# Fitting a minibinder to a YHS domain-containing protein

The binder covers a largely aromatic patch, rimmed by charged side chains, on a YHS domain-containing protein from Bacteroidota. It also meets the target's hydrophobic N-terminal stretch.

Target sequence: MKLLVKLLLTIILSTSAFAQDKTKAVFTTEKGAINGFDPVAYFTESKPVIGKKDITYKWNNATWHFSSKENMTLFKAKPNKYAPQYGGWCAFGWSRGYPAKIEADAWSIVNGKLYLNYNKEVQETWSEKKEEFIIKADKNYKEKGF

Starting minibinder, 84 residues: ESILELLADLMEDLGKLFEKYSDVISDEQAEAIADLQFQFMHAVVKTGKFKELLEKFYEKLTEVVPEEVLEELAEIFEKFSRRA

Backbone model:
């Protein structure tokens, strides 16, 4: 068994009993998908923007929040364009086969795709080898994602 | 043994341990444990310093796990301290 597959199985097993909410297809908190931040605003405003509680759209078994009805309309029309990769779980974590939480300010857009990371320090590590980590995470997520 | 193999084996042993004691681990403790495991993994990947980080990781885990886990936790970390 290759090391990456072993790490994926180990991390999943180690968190299965404690991380039921952490294993959902979309990273979700009590504030909604990606902790209530507007996924469209990353593309249109180049910063994290908190969505409003009354501007929502249910997609992929999660409630997404938006800072404007315009942003909600954009997401509703093309959700895969604006939704973060890996269901909004940590991009570095998925390169290691590990579904980890994120912080909204640890964001990157690479080739038109949104990636979120655990925090800015992890984002810095990820950014140094982002092509390699994206390839690994894409493979891991395709094989073991939700 | 490569550092990534040591890391993978440690995480597997810890996963089995915490699953065994899941009935006595609160949701808050589980979140803290997962956070520490992720931060240790990231630090090892970033720096390559498995042995140097292992002791600090153990100390932090003992601060958040229930008492029932401590004896077996120590056994796991002694095993990996010798292997590192």
């Amino acid at each position: 068994m290759k090391l990456l597959v072993k790490l994926l199985l180990t991390i999943i097993l180690s968190t299965s009993a404690f991380a039921q909410d952490k294993t959902k297809a979309v990273f979700t908190t009590e504030k909604g998908a990606i902790n209530g931040f507007d996924p469209v605003a990353y593309f249109t405003e180049s910063k994290p923007v908190i969505g409003k509680k009354d501007i929502t759209y249910k997609w992929n078994n999660a409630t997404w929040h938006f800072s404007s009805k315009e942003n909600m309309t954009l997401f509703k029309a093309k959700p895969n364009k604006y939704a973060p990769q890996y269901g909004g779980w940590c991009a570095f974590g998925w390169s290691r086969g590990y579904p980890a939480k994120i912080e909204a300010d640890a964001w990157s857009i690479v080739n038109g795709k949104l990636y979120l990371n655990y925090n800015k320090e992890v984002q810095e590590t990820w950014s140094e080898k982002k092509e390699e980590f994206i390839i690994k995470a894409d493979k891991n997520y395709k094989e073991k994602g939700f | 043994e490569s550092i990534l193999e040591l890391l993978a084996d440690l995480m597997e042993d810890l996963g089995k341990l915490f699953e065994k004691y899941s009935d006595v681990i609160s949701d808050e403790q589980a979140e803290a444990i997962a956070d520490l495991q992720f931060q240790f993994m990231h630090a090892v990947v970033k720096t390559g310093k498995f042995k140097e980080l292992l002791e600090k990781f153990y100390e932090k885990l003992t601060e958040v796990v229930p008492e029932e886990v401590l004896e077996e936790l120590a056994e796991i970390f002694e095993k990996f301290s010798r292997r590192a």

All structures and binding effects described here are computed predictions, not measurements.

Binder helix 2 lies across target F92, Y98 and Y118, with target R96, K101 and E121 at the rim, while helix 1 meets the N-terminal stretch. Each trial mutates the current lead, the best design so far.

## Trial 1: E5L/M41Y

Binder E5, in helix 1, has no lasting target contact, while M41, in helix 2, rests against target R96 and Y98. The variant is expected to be a much weaker binder. It cannot be placed reliably. Tyrosine may crowd those target residues, but neither mutation is tested alone.

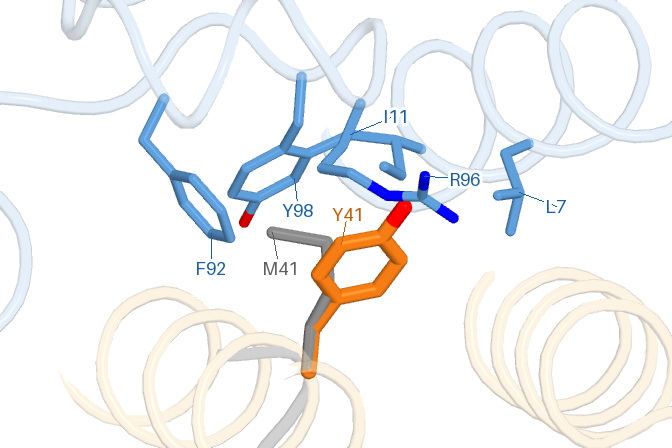
M41Y overlaid on the earlier pose, with the old side chain gray, the new one orange, and target residues including R96 and Y98 blue. In every panel, a dashed line is a polar contact in that particular model; the description keeps to bonds found in a majority of the models.

## Trial 2: D35W/Q39K

In helix 2, D35 forms a salt bridge with target K101, and Q39 hydrogen-bonds to target Y118. Much weaker binding is predicted, with no dependable pose. Removing an acid and adding a base near a target lysine is plausibly unfavorable.

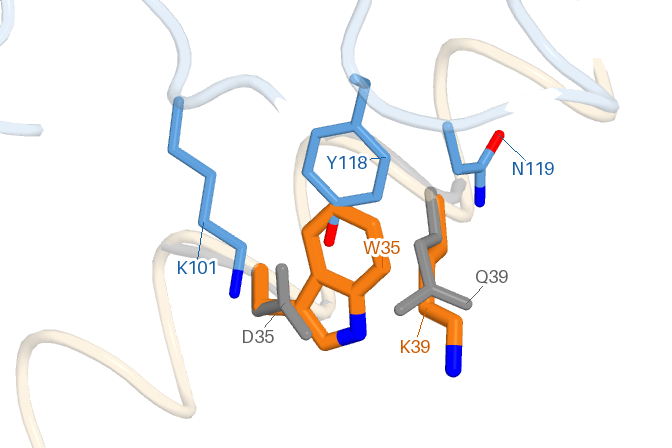
D35W/Q39K overlaid on the earlier pose, near target K101 and Y118.

## Trial 3: A30Y/F38V

Binder A30 touches target F18, while F38, midway along helix 2, nestles among target C90, F92, Y98, A100, Y118 and V122. The pair is expected to bind far more weakly, and its placement is uncertain. Lost aromatic packing may contribute.

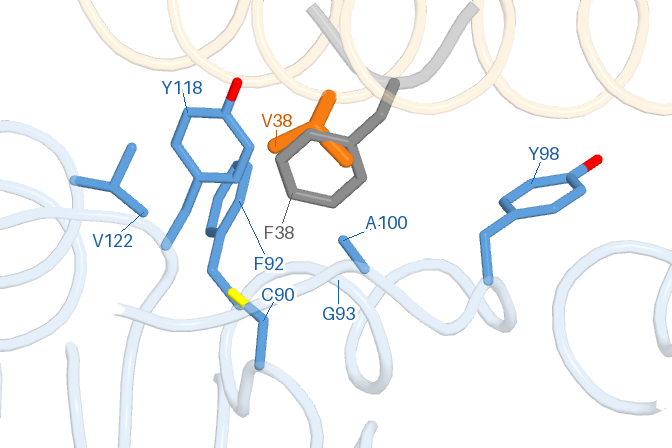
F38V among target F92, Y98 and Y118.

## Trial 4: D35Y

Tyrosine replaces the aspartate paired with target K101. This alone is expected to make a much weaker binder. No reliable complex emerges, possibly because a bulky neutral ring cannot replace the salt bridge.

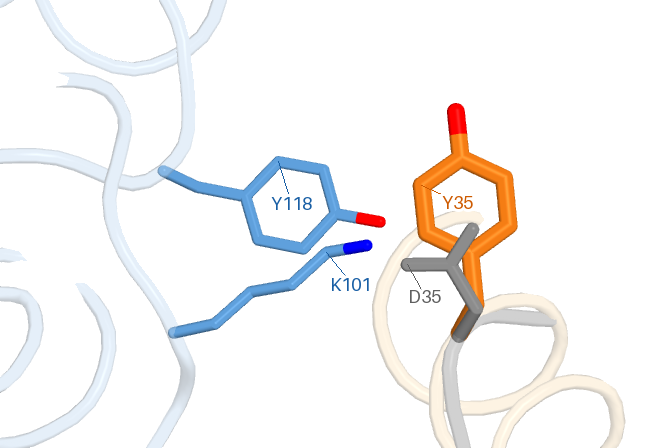
D35Y overlaid on the earlier pose, beside target K101 and Y118.

## Trial 5: A34V/D35Y

Binder A34 has no steady partner, and its neighbor D35 pairs with target K101. Predicted binding is again far weaker, with the pose unresolved. Valine apparently cannot compensate for D35Y.

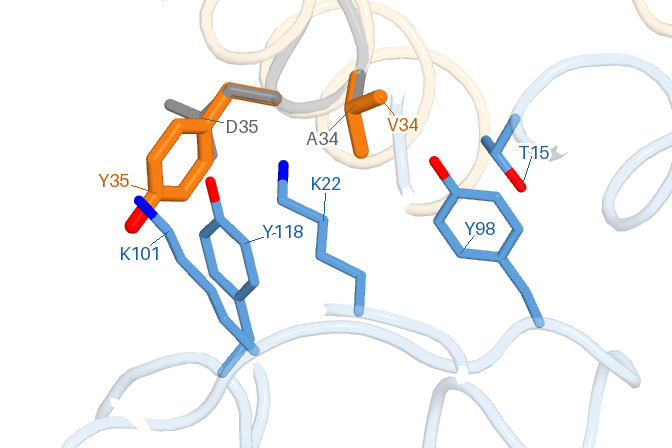
A34V/D35Y overlaid on the earlier pose, near target Y98, K101 and Y118.

## Trial 6: F18W/H42V

Binder F18, in helix 1, meets the target's own F18. In helix 2, H42 lies against target F92, E121 and V122 and hydrogen-bonds to target T125. A much weaker binder is expected, with no trustworthy placement. Either the larger ring or the lost hydrogen bond could be responsible.

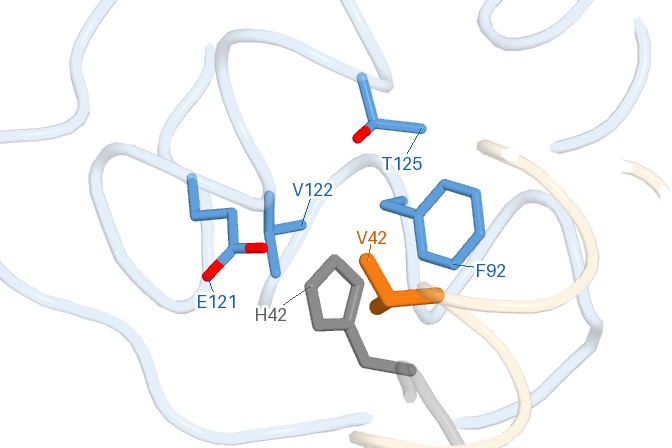
H42V beside target F92, E121, V122 and T125.

## Trial 7: F38V

Only the binder's phenylalanine in the aromatic patch changes. The variant is expected to be a far weaker binder and has no settled pose. The starting interface seems to depend on this ring, whose loss could also account for trial 3.

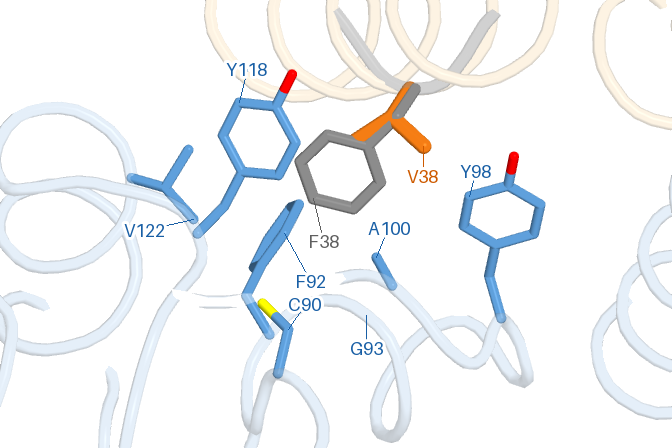
F38V overlaid on the earlier pose, among target F92, Y98 and Y118.

## Trial 8: V24K/F38V

Binder V24, a loop residue without a regular partner, changes along with F38 in the aromatic patch. Binding is predicted to be much weaker. The complex remains ill defined, suggesting that the lysine cannot offset the missing ring.

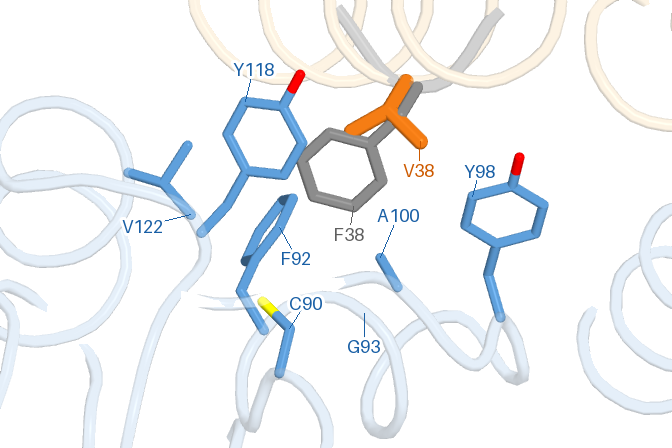
F38V overlaid on the earlier pose, near target F92, Y98 and V122.

## Trial 9: M41D

Aspartate replaces the methionine lying against target R96 and Y98. The result is expected to be a much stronger binder and becomes the current lead. D41 keeps both neighbors, adding a salt bridge to target R96 and a hydrogen bond to target Y98. The binder shifts, bringing its V45 against target R96 and parting its Q39 from target Y118. The carboxylate probably satisfies polar groups that methionine could only cover.

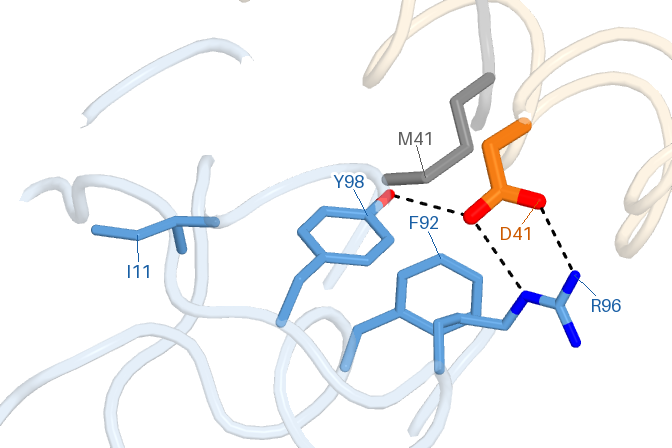
M41D beside target F92, R96 and Y98.

## Trial 10: E19D

E19, in helix 1, only grazes target K6 and T10. Predicted binding is essentially unchanged, and the mutation is not kept. The shorter acid has no lasting contact, but there was apparently little to lose.

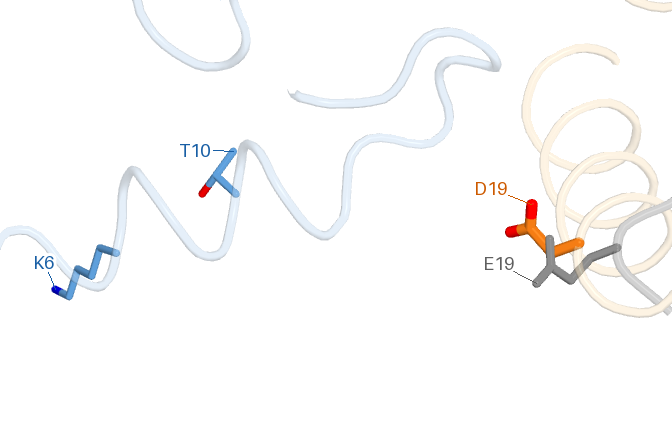
E19D near target K6 and T10.

## Trial 11: E19S/H42N

The binder's peripheral E19 changes together with H42, the hydrogen-bond partner of target T125. This is expected to be a much weaker binder, and its position is unclear. In this lead, asparagine may sacrifice too much of histidine's packing, though serine could contribute.

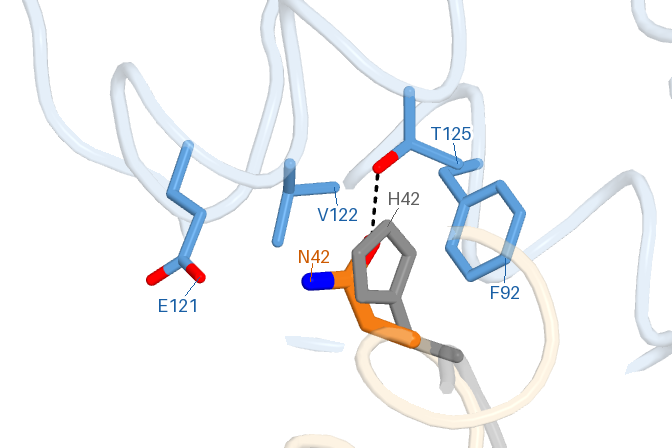
H42N beside target F92, E121, V122 and T125.

## Trial 12: M11V/F38M

M11, in helix 1, brushes target L13, while binder F38 fills the aromatic patch. A weaker binder is expected. V11 skims target I12, and M38 retains target F92, Y98 and Y118 but loses C90, A100 and V122. Less complete filling is a plausible cause.

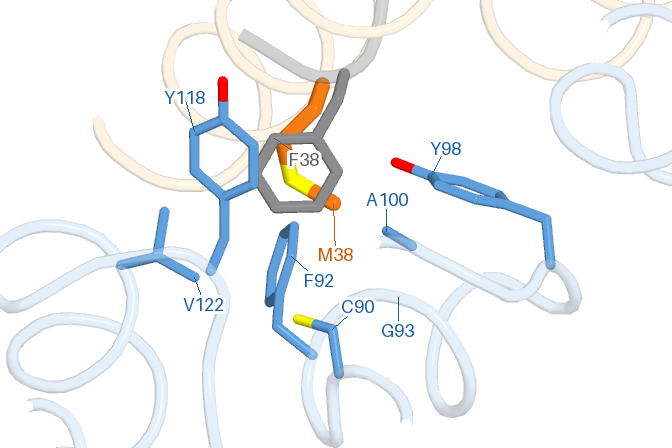
F38M among target F92, Y98, A100 and Y118.

## Trial 13: S22F/D35L

Binder loop residue S22 lightly contacts target K2, V5 and K6, while D35 bonds with target K101 and Y118. The variant is expected to bind more weakly. In a shifted pose, F22 finds no steady partner, L35 leans on target Y118, and V45 reaches target F133. The new packing probably fails to repay aspartate's lost polar bonds.

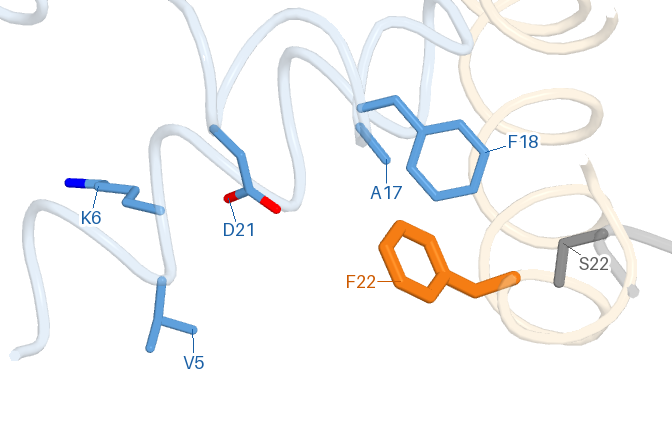
S22F near target V5, K6 and F18.

## Trial 14: A30F/H42V

Binder A30 now rests on target V5, and H42 hydrogen-bonds to target T125. Far weaker binding is predicted. The binder moves, leaving F30 without a stable contact and V42 against target F92 and V122. Binder K46 trades its salt bridge with target E121 for contact with target T125. Lost polar bonds may explain the decline.

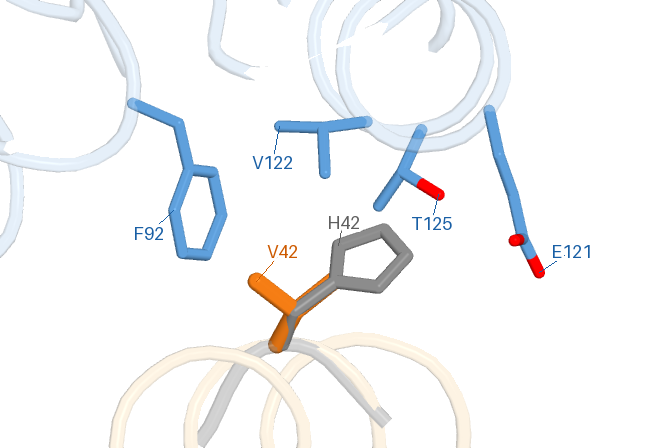
H42V near target F92, V122 and T125.

## Trial 15: E19D/H42N

Binder E19 lies at the fringe near target K6 and T10, and H42 sits against target F92 and T125. The pair is expected to give a much weaker binder, with no credible pose. Since E19D alone is neutral, H42N is the likely cause in this background.

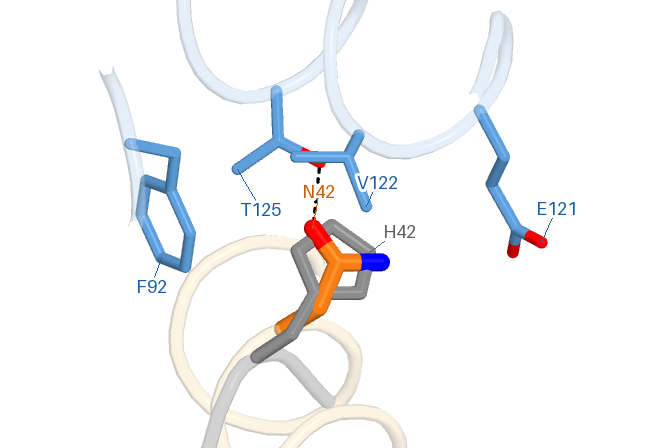
H42N near target F92, E121 and T125.

## Trial 16: Q37P

Q37, within helix 2, makes glancing contact with target L9. A far weaker binder is expected. The pose shifts, P37 brushes target L8, and binder Q39 regains its hydrogen bond to target Y118. Proline lacks a backbone amide hydrogen and probably distorts the main binding helix.

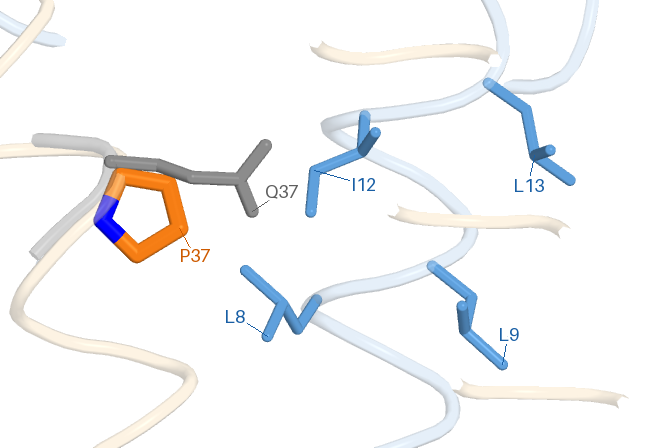
Q37P near target L8, L9, I12 and L13.

## Trial 17: A8D/F38V

A8, in helix 1, has no persistent contact, while binder F38 occupies the aromatic patch. This variant is expected to be a stronger binder and becomes the current lead. D8 forms a salt bridge with target R96. V38 touches target F92, Y98, A100 and Y118, with a backbone hydrogen bond to Y98. As the pose shifts, binder L7 meets target R96, A34 meets target A100, and D27 pairs with target K24, although D35 loses its hydrogen bond to target Y118.

Unlike trial 7, this design carries D8 and D41. Their hold on target R96 may make the large ring dispensable, though A8D is never tested alone.

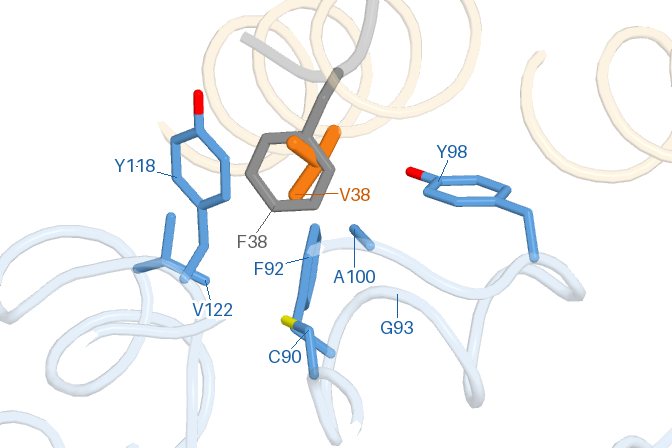
F38V among target F92, Y98, A100 and Y118.

## Trial 18: L4D/H42N

L4, early in helix 1, lacks a steady partner. Binder H42 touches target F92 and V122 and hydrogen-bonds to target T125 and the backbone of target E121. Stronger binding is predicted, and both mutations enter the current lead. D4 forms salt bridges with target R96 and K129, while N42 keeps target V122 and the T125 hydrogen bond. Binder M11 reaches target R96, and D35 again bonds to target Y118. Given trials 11 and 15, the added charge pairs plausibly offset asparagine's reduced packing, but neither mutation is isolated.

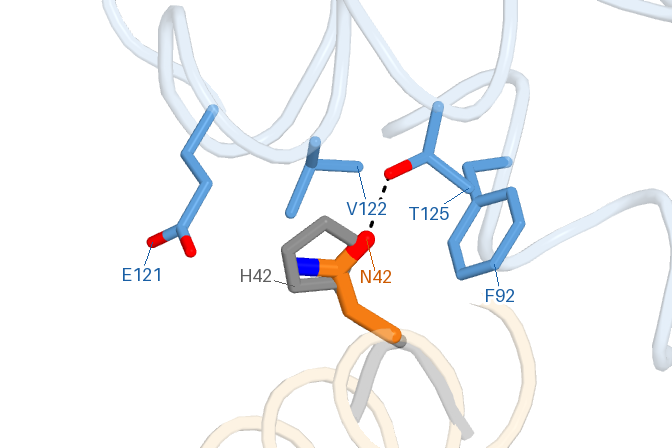
H42N beside target F92, V122 and T125.

## Trial 19: Q39W

Binder Q39 hydrogen-bonds to target Y118 in the current lead. The variant is expected to bind about equally well and is not kept. W39 has no regular partner, and other contacts trade off: binder N42 gains target F92, for example, while D4 loses target K129. The glutamine's hydrogen bond appears dispensable.

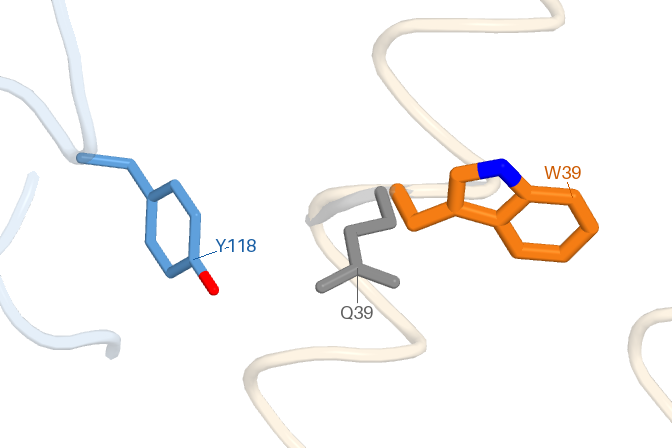
Q39W beside target Y118.

## What this target wants from a binder

The best design, from trial 18, carries L4D/A8D/F38V/M41D/H42N and is expected to be a much stronger binder than the start.

Final sequence: ESIDELLDDLMEDLGKLFEKYSDVISDEQAEAIADLQVQFDNAVVKTGKFKELLEKFYEKLTEVVPEEVLEELAEIFEKFSRRA

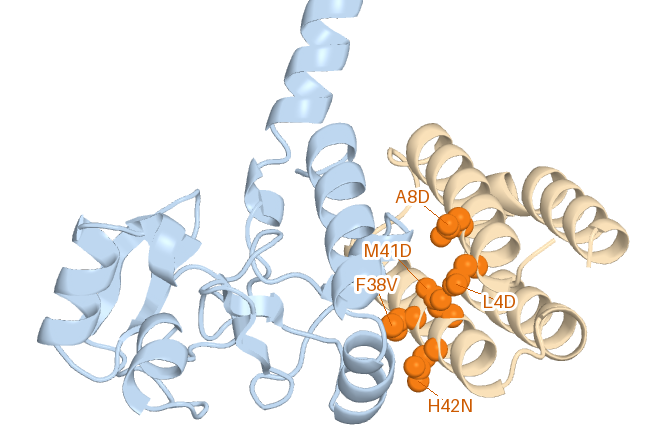
The final complex, with the target pale blue, the binder pale orange, and side chains that differ from the start as orange spheres.

The predictions favor acidic side chains at binder positions 4, 8 and 41, converging on target R96, with the clearest evidence for D41. They also favor aspartate at 35, facing target K101 and Y118. Binder position 38 suits a hydrophobic side chain, and 42 a hydrogen-bond partner for target T125. Phenylalanine and histidine are preferred there in the earlier designs, while valine and asparagine succeed only alongside added helix 1 acids.

Binder positions 19 and 39 tolerate some change. The predictions argue against proline within helix 2, large hydrophobic residues at 35, valine at 42, and shrinking 38 or 42 without support elsewhere.